# Fitting a helical minibinder to a DUF6916 domain

A protein surface that mixes greasy side chains with exposed backbone poses two chemical problems at once. A binder has to cover the nonpolar patches closely, and it has to supply hydrogen bonds to the polar groups it takes away from water. The target here, a DUF6916 domain-containing protein from Pseudomonadaceae, presents such a surface across its strands and neighbouring loops.

Target sequence: MSESTAFLIPTREELQQADPEGFLLQITPERALKVSLLQVREGLPMTPDYDCYSLLIALPQGVRLPQATFNLFGPGREQPWMLLMSPVRPEPDGRQVLEAVIHSTRSQDFSNACQRKEVSDV

Starting minibinder, 65 residues: SKKMRKMAKVMLKEYNELKKKIGEENYETVLKGFKQILIQELKPILSIEELDDIIADFDKLVAAQ

A model of the two together, with the target as the first chain:
Amino acid sequence: MSESTAFLIPTREELQQADPEGFLLQITPERALKVSLLQVREGLPMTPDYDCYSLLIALPQGVRLPQATFNLFGPGREQPWMLLMSPVRPEPDGRQVLEAVIHSTRSQDFSNACQRKEVSDV
Amino acid sequence: SKKMRKMAKVMLKEYNELKKKIGEENYETVLKGFKQILIQELKPILSIEELDDIIADFDKLVAAQ
Repeated sequence: MSESTAFLIPTREELQQADPEGFLLQITPERALKVSLLQVREGLPMTPDYDCYSLLIALPQGVRLPQATFNLFGPGREQPWMLLMSPVRPEPDGRQVLEAVIHSTRSQDFSNACQRKEVSDV
Repeated sequence: SKKMRKMAKVMLKEYNELKKKIGEENYETVLKGFKQILIQELKPILSIEELDDIIADFDKLVAAQ
């Protein structure tokens, strides 16, 4: 089984139950930003086998980041989630907002194709 | 590198097949989710920097078609 994929994404329930002010976004190996979870938004699944949701975080005032892959730490959590985050519409107060779109499924037709290719890479 | 560009082209083919099954109004959201899944599958093999490079190459290929 692919245990590494089991901890790569936050569950919907984890995000909904977390203290929204307790998140840290790692921007370098030595630096993290205190960020705010604004909402968990329903998404459109790629196929019926997926559950799709987005998380939106607000960066501190004056901070701007590009689209990139970041490690996000939930409140009190030692293991980060590695998420591709993209800028979206900022908050009315001017804070930049990043979005991660998450798909969760047990059957992963696309993931199986990528997984099979990586396994056969000898 | 050449290896990263080759991977980006494989990703493009996979995305284009997926795109045939969704409405055009949903392309942006599905594209973001597709890229996230690829990061999850490639994380054991690649660094964050390499993942960002593949995603950047992939984005250029999408924009070019």

Every structure and binding effect below is a computed estimate, plausible perhaps, but never measured.

The binder's second helix makes most of the starting interface. Its Gln36 and Ile39 meet the target strand running from Met82 to Leu84, its Ile37 lies against target Met46, Tyr50 and His103, and its Lys32 forms a salt bridge with target Glu99. The third helix reaches target Gln67, Ala68 and Thr69. Each round applies one or more mutations to the best binder so far, the incumbent, and is judged against it.

## The central helix and its flanks

Round 1 combines p.Glu14Tyr, p.Lys43Ala and p.Asp52Asn. Binder Glu14 grazes target Ala113, Lys43 rests on target Leu8 and Met82, and Asp52 touches target Ala68 while hydrogen bonding to the backbone and side chain of target Thr69. The variant is predicted to bind better and becomes the incumbent, carrying all three mutations forward.

The pose shifts. Binder Tyr14 has no lasting contact, Ala43 keeps target Met82, and Asn52 keeps the bonds to target Thr69, which suggests that these need no negative charge. Binder Leu18 and Ile48 lose their contacts with target Met46 and Met82, respectively. The contacts do not explain the gain, and no single mutation can take the credit.

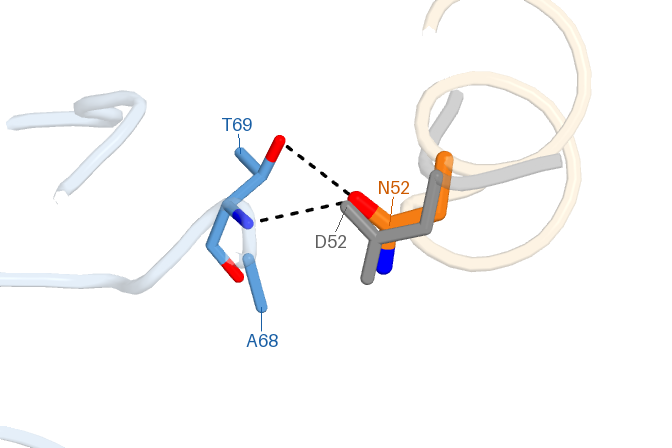
The p.Asp52Asn site, with the old side chain in gray, the new one in orange, and target Ala68 and Thr69 in blue. These views use one predicted model apiece and draw its polar contacts as dashes; the text counts only contacts that most of the models share.

Round 2 makes p.Ile37Phe, where the isoleucine nestles among target Met46, Tyr50 and His103. This mutation is expected to hurt, and the incumbent stays. The new ring only brushes target Tyr50. A flat, rigid aromatic group probably cannot follow a surface that suits a compact, branched side chain, even though both are hydrophobic.

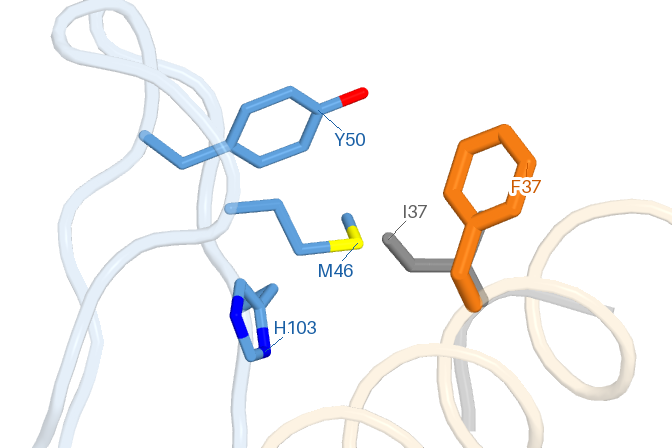
Mutation p.Ile37Phe beside target Met46, Tyr50 and His103.

Round 3 brings together p.Gly33Asn, p.Asn52Tyr and p.Ile55Ser. Binder Gly33 lies just within reach of target Val101 and His103, Asn52 bonds to target Thr69, and Ile55 leans on target Leu84. The combination is predicted to bind far worse and is dropped. No reliable placement of the binder emerges. Crowding at position 33, disrupted hydrogen bonds and lost nonpolar cover are all possible causes.

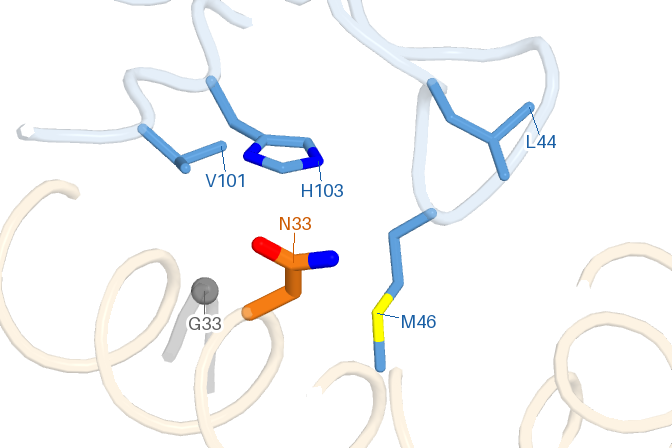
Mutation p.Gly33Asn with target Leu44, Met46, Val101 and His103.

Round 4 tries p.Gln36Asn, p.Leu38Gln and p.Ile39Val. Binder Gln36 hydrogen bonds to the backbone of target Met82 and Leu84 and touches Leu83 between them. Binder Leu38 has no regular partner on the target, while Ile39 covers target Thr69, Met82 and Leu84. Together the mutations are expected to hurt, so the incumbent stands.

Binder Asn36 bonds to the backbone of target Leu84 and Val101, and Val39 retains only target Met82. Binder Pro44 and Ile48 pick up target Phe7 and Met82, respectively. Positions 36 and 39 each lose a carbon, so reduced reach is a plausible cause, though this round cannot apportion the effect.

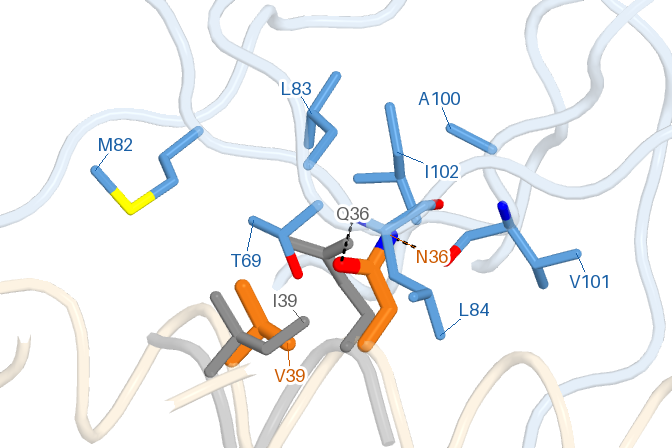
Mutations p.Gln36Asn and p.Ile39Val among target residues including Thr69, Met82, Leu84 and Val101.

## The third helix and the target strands

Round 5 introduces p.Ala43Val, p.Leu51Arg and p.Ile55Val. Binder Ala43 sits against target Met82, Leu51 skims that same methionine, and Ile55 contacts target Leu84. This set is expected to hurt greatly and is discarded. The bound arrangement is too uncertain to read. Arginine may bring a charge into nonpolar surroundings, where shedding water is costly, but either valine could also disturb the fit.

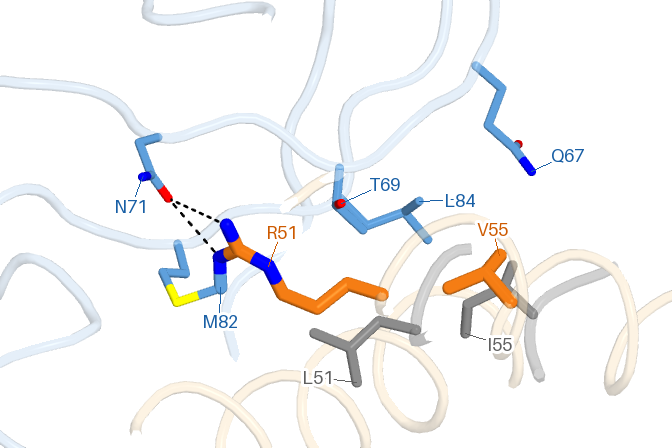
Mutations p.Leu51Arg and p.Ile55Val with target Gln67, Thr69, Asn71, Met82 and Leu84.

In round 6, p.Ile48His replaces a side chain that rests on target Thr69. The resulting binder is predicted to bind worse and is not kept. His48 lies against target Met82 instead. The polar, planar ring seems a poorer match for this spot than an aliphatic group.

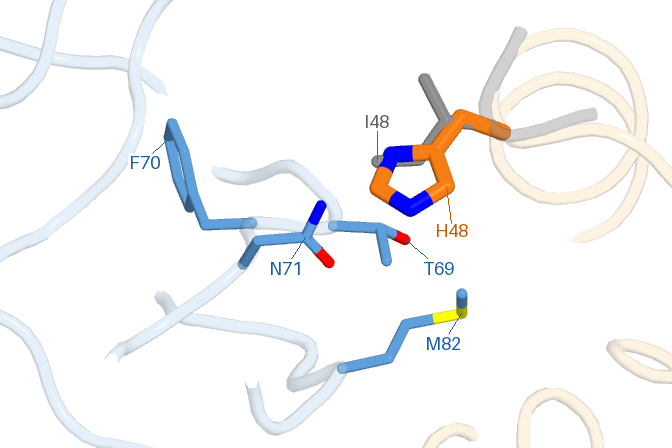
Mutation p.Ile48His near target Thr69, Phe70, Asn71 and Met82.

Round 7 joins p.Lys35Ala, p.Ile39Met and p.Ile48Leu. Binder Lys35 lies along target Leu84, Ile39 spans target Thr69, Met82 and Leu84, and Ile48 also meets target Thr69. The trio is expected to hurt, leaving the incumbent in place. Without a trustworthy pose, any explanation is tentative. Lysine's long carbon stem offers packing that alanine cannot, and both isoleucine replacements remove a branch next to the backbone that may shape the fit.

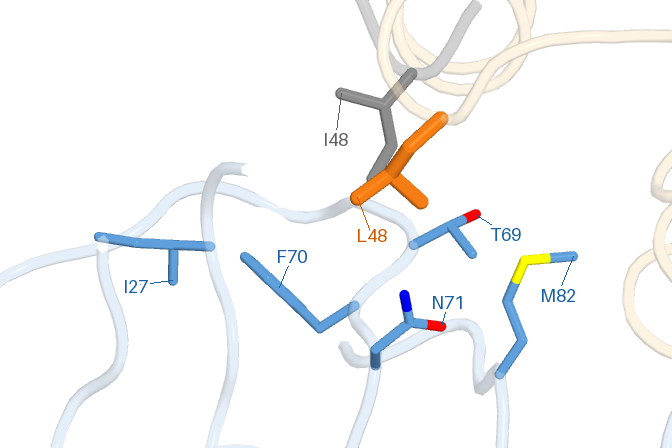
Mutation p.Ile48Leu with target Ile27, Thr69, Phe70, Asn71 and Met82.

## Along the central helix to the connecting loop

Round 8 makes p.Gly33Ser, at the glycine that faintly contacts target Val101 and His103. The variant is predicted to bind about as well as the incumbent, which is retained. Ser33 settles against target Met46 as the pose shifts. Apparently the interface can adjust to a small side chain here without gaining from it.

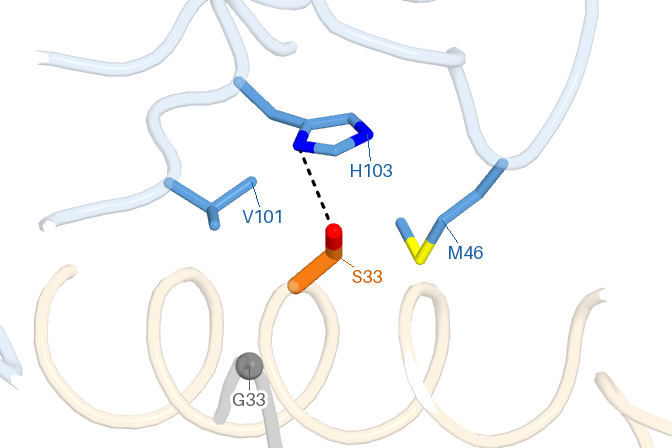
Mutation p.Gly33Ser facing target Met46, Val101 and His103.

Round 9 places p.Pro44Lys in the loop after the binder's second helix, where the proline has no consistent target contact. The lysine version is predicted to bind worse and is set aside. It finds no regular partner either, so contacts do not account for the loss. Proline restricts backbone rotation and may help set the turn between the helices.

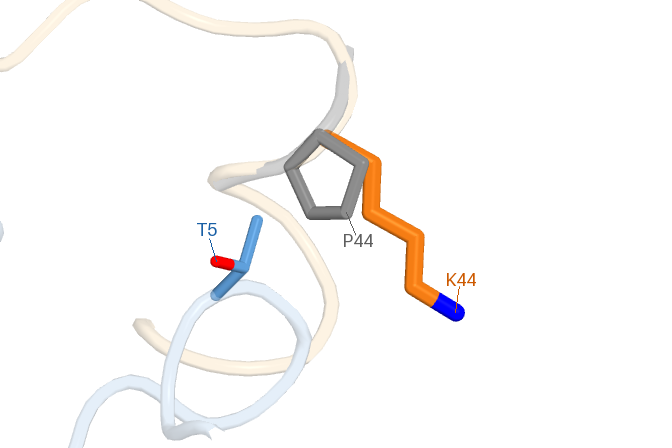
Mutation p.Pro44Lys near target Thr5.

Round 10 combines p.Gln36Leu, p.Ile48Gln and p.Ile55His. The binder's glutamine bonds to the backbone of target Met82 and Leu84, while its two isoleucines touch target Thr69 and Leu84, respectively. These mutations are expected to hurt badly, and none is kept. The model offers no dependable complex. Leucine cannot make an amide's hydrogen bonds, and the other replacements put polar groups at packing sites, so any of them could contribute.

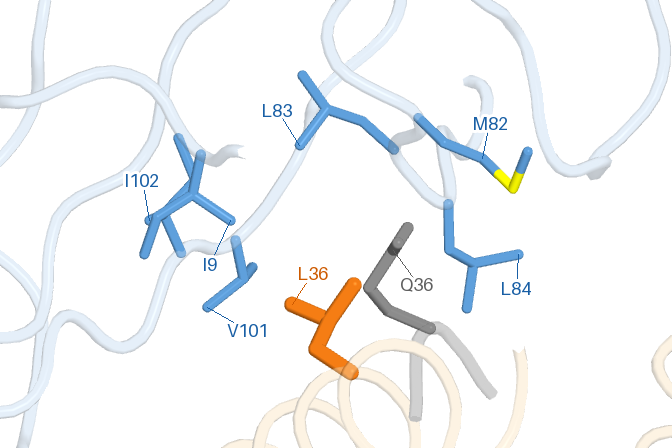
Mutation p.Gln36Leu among target residues including Met82, Leu83, Leu84 and Val101.

Round 11 applies p.Asn26Glu, p.Gly33Ala and p.Leu51Val. Binder Asn26 rests against target Leu44, Gly33 grazes target Val101 and His103, and Leu51 brushes target Met82. Predicted binding is essentially unchanged, and the incumbent remains.

Binder Glu26 keeps only a faint contact with target Leu44, whereas Ala33 meets target His103 and Val51 meets target Met82. Binder Pro44 and Ile48 also gain contacts, with target Leu8 and Met82, respectively. Gains and losses may cancel, or each may simply matter little.

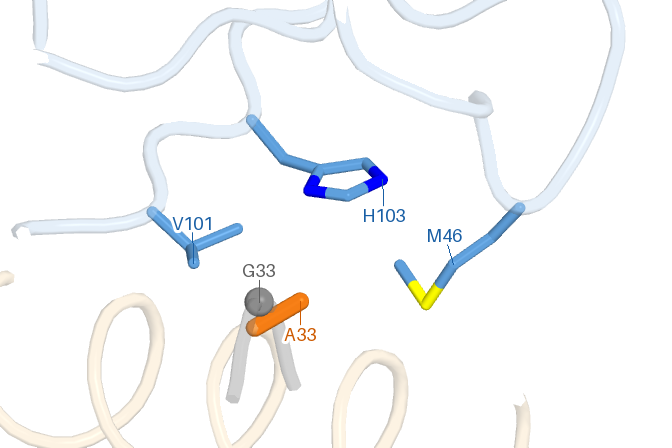
Mutation p.Gly33Ala beside target Met46, Val101 and His103.

Round 12 tests p.Ile39Met alone, replacing the isoleucine that bridges target Thr69, Met82 and Leu84. Methionine is expected to hurt and is not adopted. It only skims target Thr69, although binder Thr29 now reaches target Leu44. Valine in round 4 also covers less of this patch, which suggests that isoleucine's length and branching both matter.

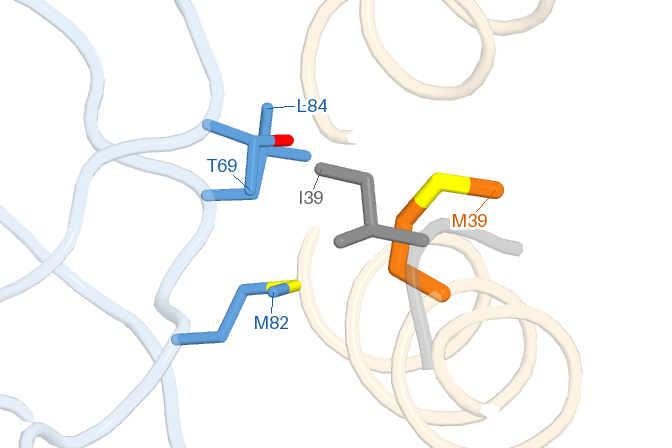
Mutation p.Ile39Met with target Thr69, Met82 and Leu84.

Round 13 groups p.Asn26Leu, p.Gly33Asp and p.Gln36Ile. In the incumbent, Asn26 touches target Leu44, Gly33 lightly meets target Val101 and His103, and Gln36 bonds to the target backbone at Met82 and Leu84. This design is predicted to bind much worse and goes no further. Its position on the target is unresolved. Isoleucine would forfeit the glutamine's hydrogen bonds, and aspartate might force a charge into a narrow gap, but neither effect is isolated.

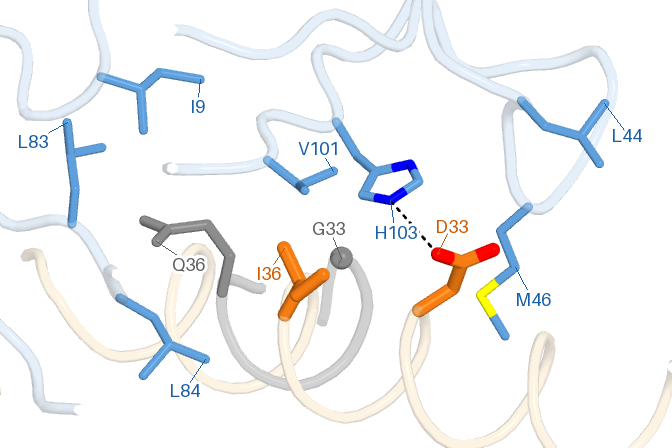
Mutations p.Gln36Ile and p.Gly33Asp among target residues including Met46, Leu83, Leu84, Val101 and His103.

Round 14 makes p.Ala43Leu, enlarging a side chain that contacts target Met82. With leucine, the design is predicted to bind worse, so alanine stays. Leu43 touches target Leu8 as well as Met82. Binder Leu18 and Ile48 regain target Met46 and Met82, respectively, and binder Gln40 bonds to the backbone of target His103. These additions do not explain the decline. The extra bulk may carry a cost in strain, and a more extensive interface need not be a more favorable one.

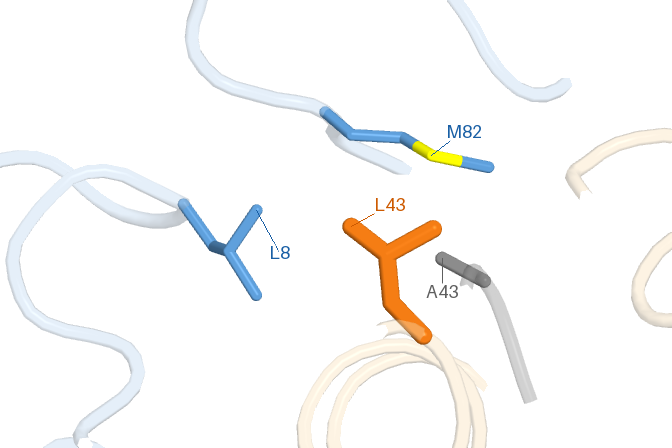
Mutation p.Ala43Leu next to target Leu8 and Met82.

## The binder's body and the target's Met46 loop

Round 15 takes p.Leu38Gln by itself, at a leucine with no persistent target contact. The mutation is expected to help and enters the incumbent. Gln38 has no lasting contact either, but binder Leu18 returns to target Met46. The benefit is probably indirect, perhaps through the way the binder's helices sit together. This same mutation appears in round 4, where its companions likely mask its value.

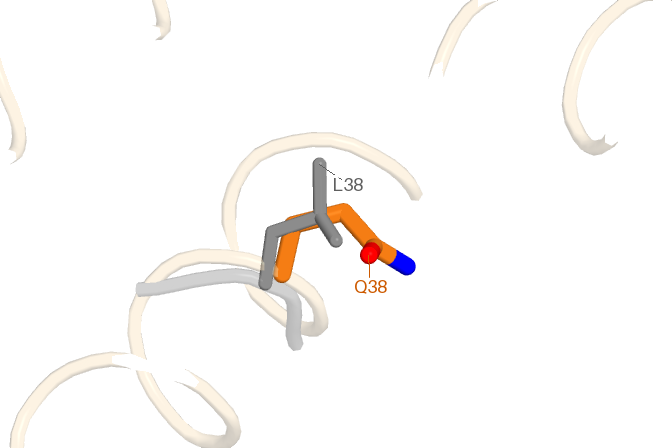
The p.Leu38Gln site, with no target residue near enough to draw.

Round 16 puts p.Ala8Leu in the binder's first helix, where the alanine makes no stable contact with the target. The variant is predicted to bind better and becomes the incumbent. The new leucine also stays off the interface, so contacts offer no explanation. It might improve packing within the binder and steady the helices that face the target.

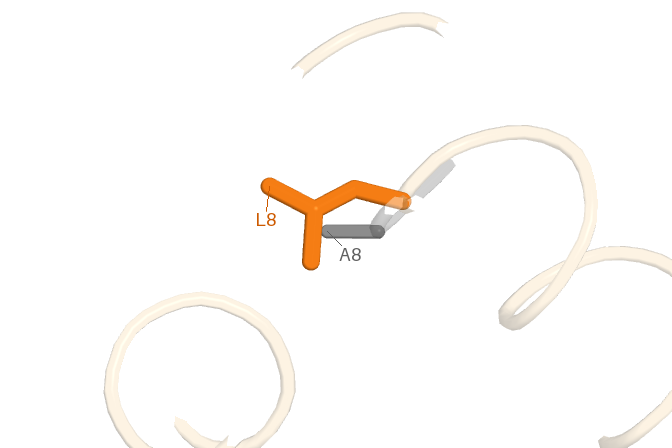
The p.Ala8Leu site, with the old binder laid onto the new pose and no target residue close enough to show.

Round 17 makes p.Phe34Val, at a ring that lies against target Met46 in the incumbent. The change is expected to hurt severely, and phenylalanine is retained. Val34 scarcely reaches the methionine, although binder Ile22 now touches it and binder Ala43 contacts target Met82. Aromatic rings pair well with methionine's polarizable sulfur, and valine probably sacrifices that interaction while leaving a gap.

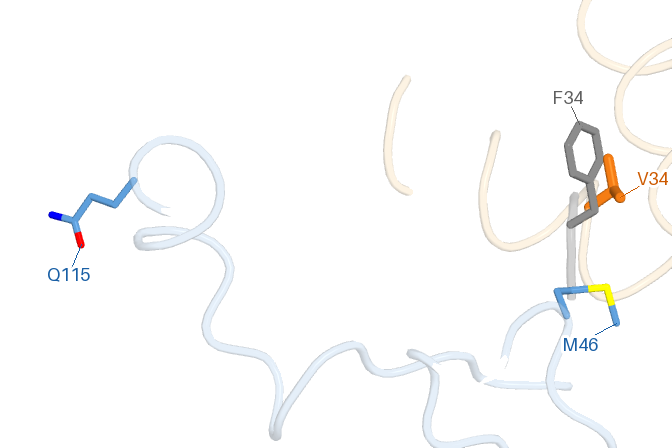
Mutation p.Phe34Val with target Met46 and Gln115.

## The whole interface

The best design overall is the incumbent from round 16, carrying p.Ala8Leu, p.Glu14Tyr, p.Leu38Gln, p.Lys43Ala and p.Asp52Asn. It is predicted to bind far better than the starting design, and its interface is modelled with confidence.

Final sequence: SKKMRKMLKVMLKYYNELKKKIGEENYETVLKGFKQIQIQELAPILSIEELNDIIADFDKLVAAQ

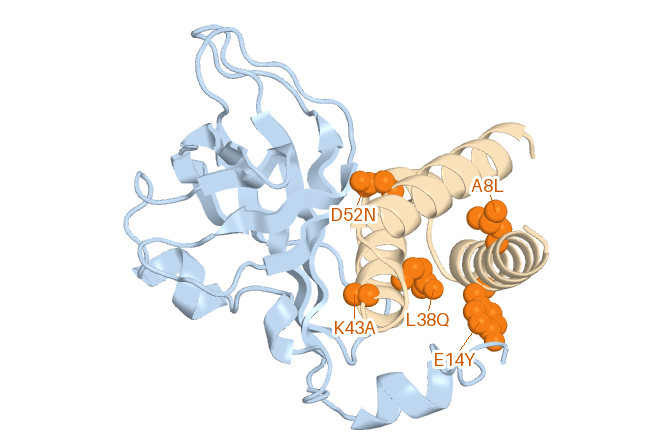
The final complex, with the target in pale blue, the binder in pale orange and side chains that differ from the start as orange spheres.

The predictions favor a binder with closely matched nonpolar shapes: aromatic Phe34 on target Met46, branched Ile37 among target Met46, Tyr50 and His103, Ile39 across target Thr69, Met82 and Leu84, and Ile48 beside target Thr69 and Phe70. Each single replacement tried at these positions is expected to hurt.

The favored design meets the target's backbone with amides, using Gln36 for target Met82 and Leu84 and Asn52 for target Thr69, although both positions are varied only in combinations. Binder Lys32 pairs with target Glu99 and binder Asp59 bonds to target Gln67, contacts that persist but go untested.

Elsewhere in the binder, the predictions favor a small residue at position 33, alanine over leucine at 43 and proline in the loop at 44, along with Gln38 and Leu8 away from direct contact. They argue against an aromatic ring at 37 or a small side chain at 34. Less certainly, they also argue against losing the amide at 36, placing asparagine or aspartate at 33, or putting polar groups on the third helix's nonpolar face.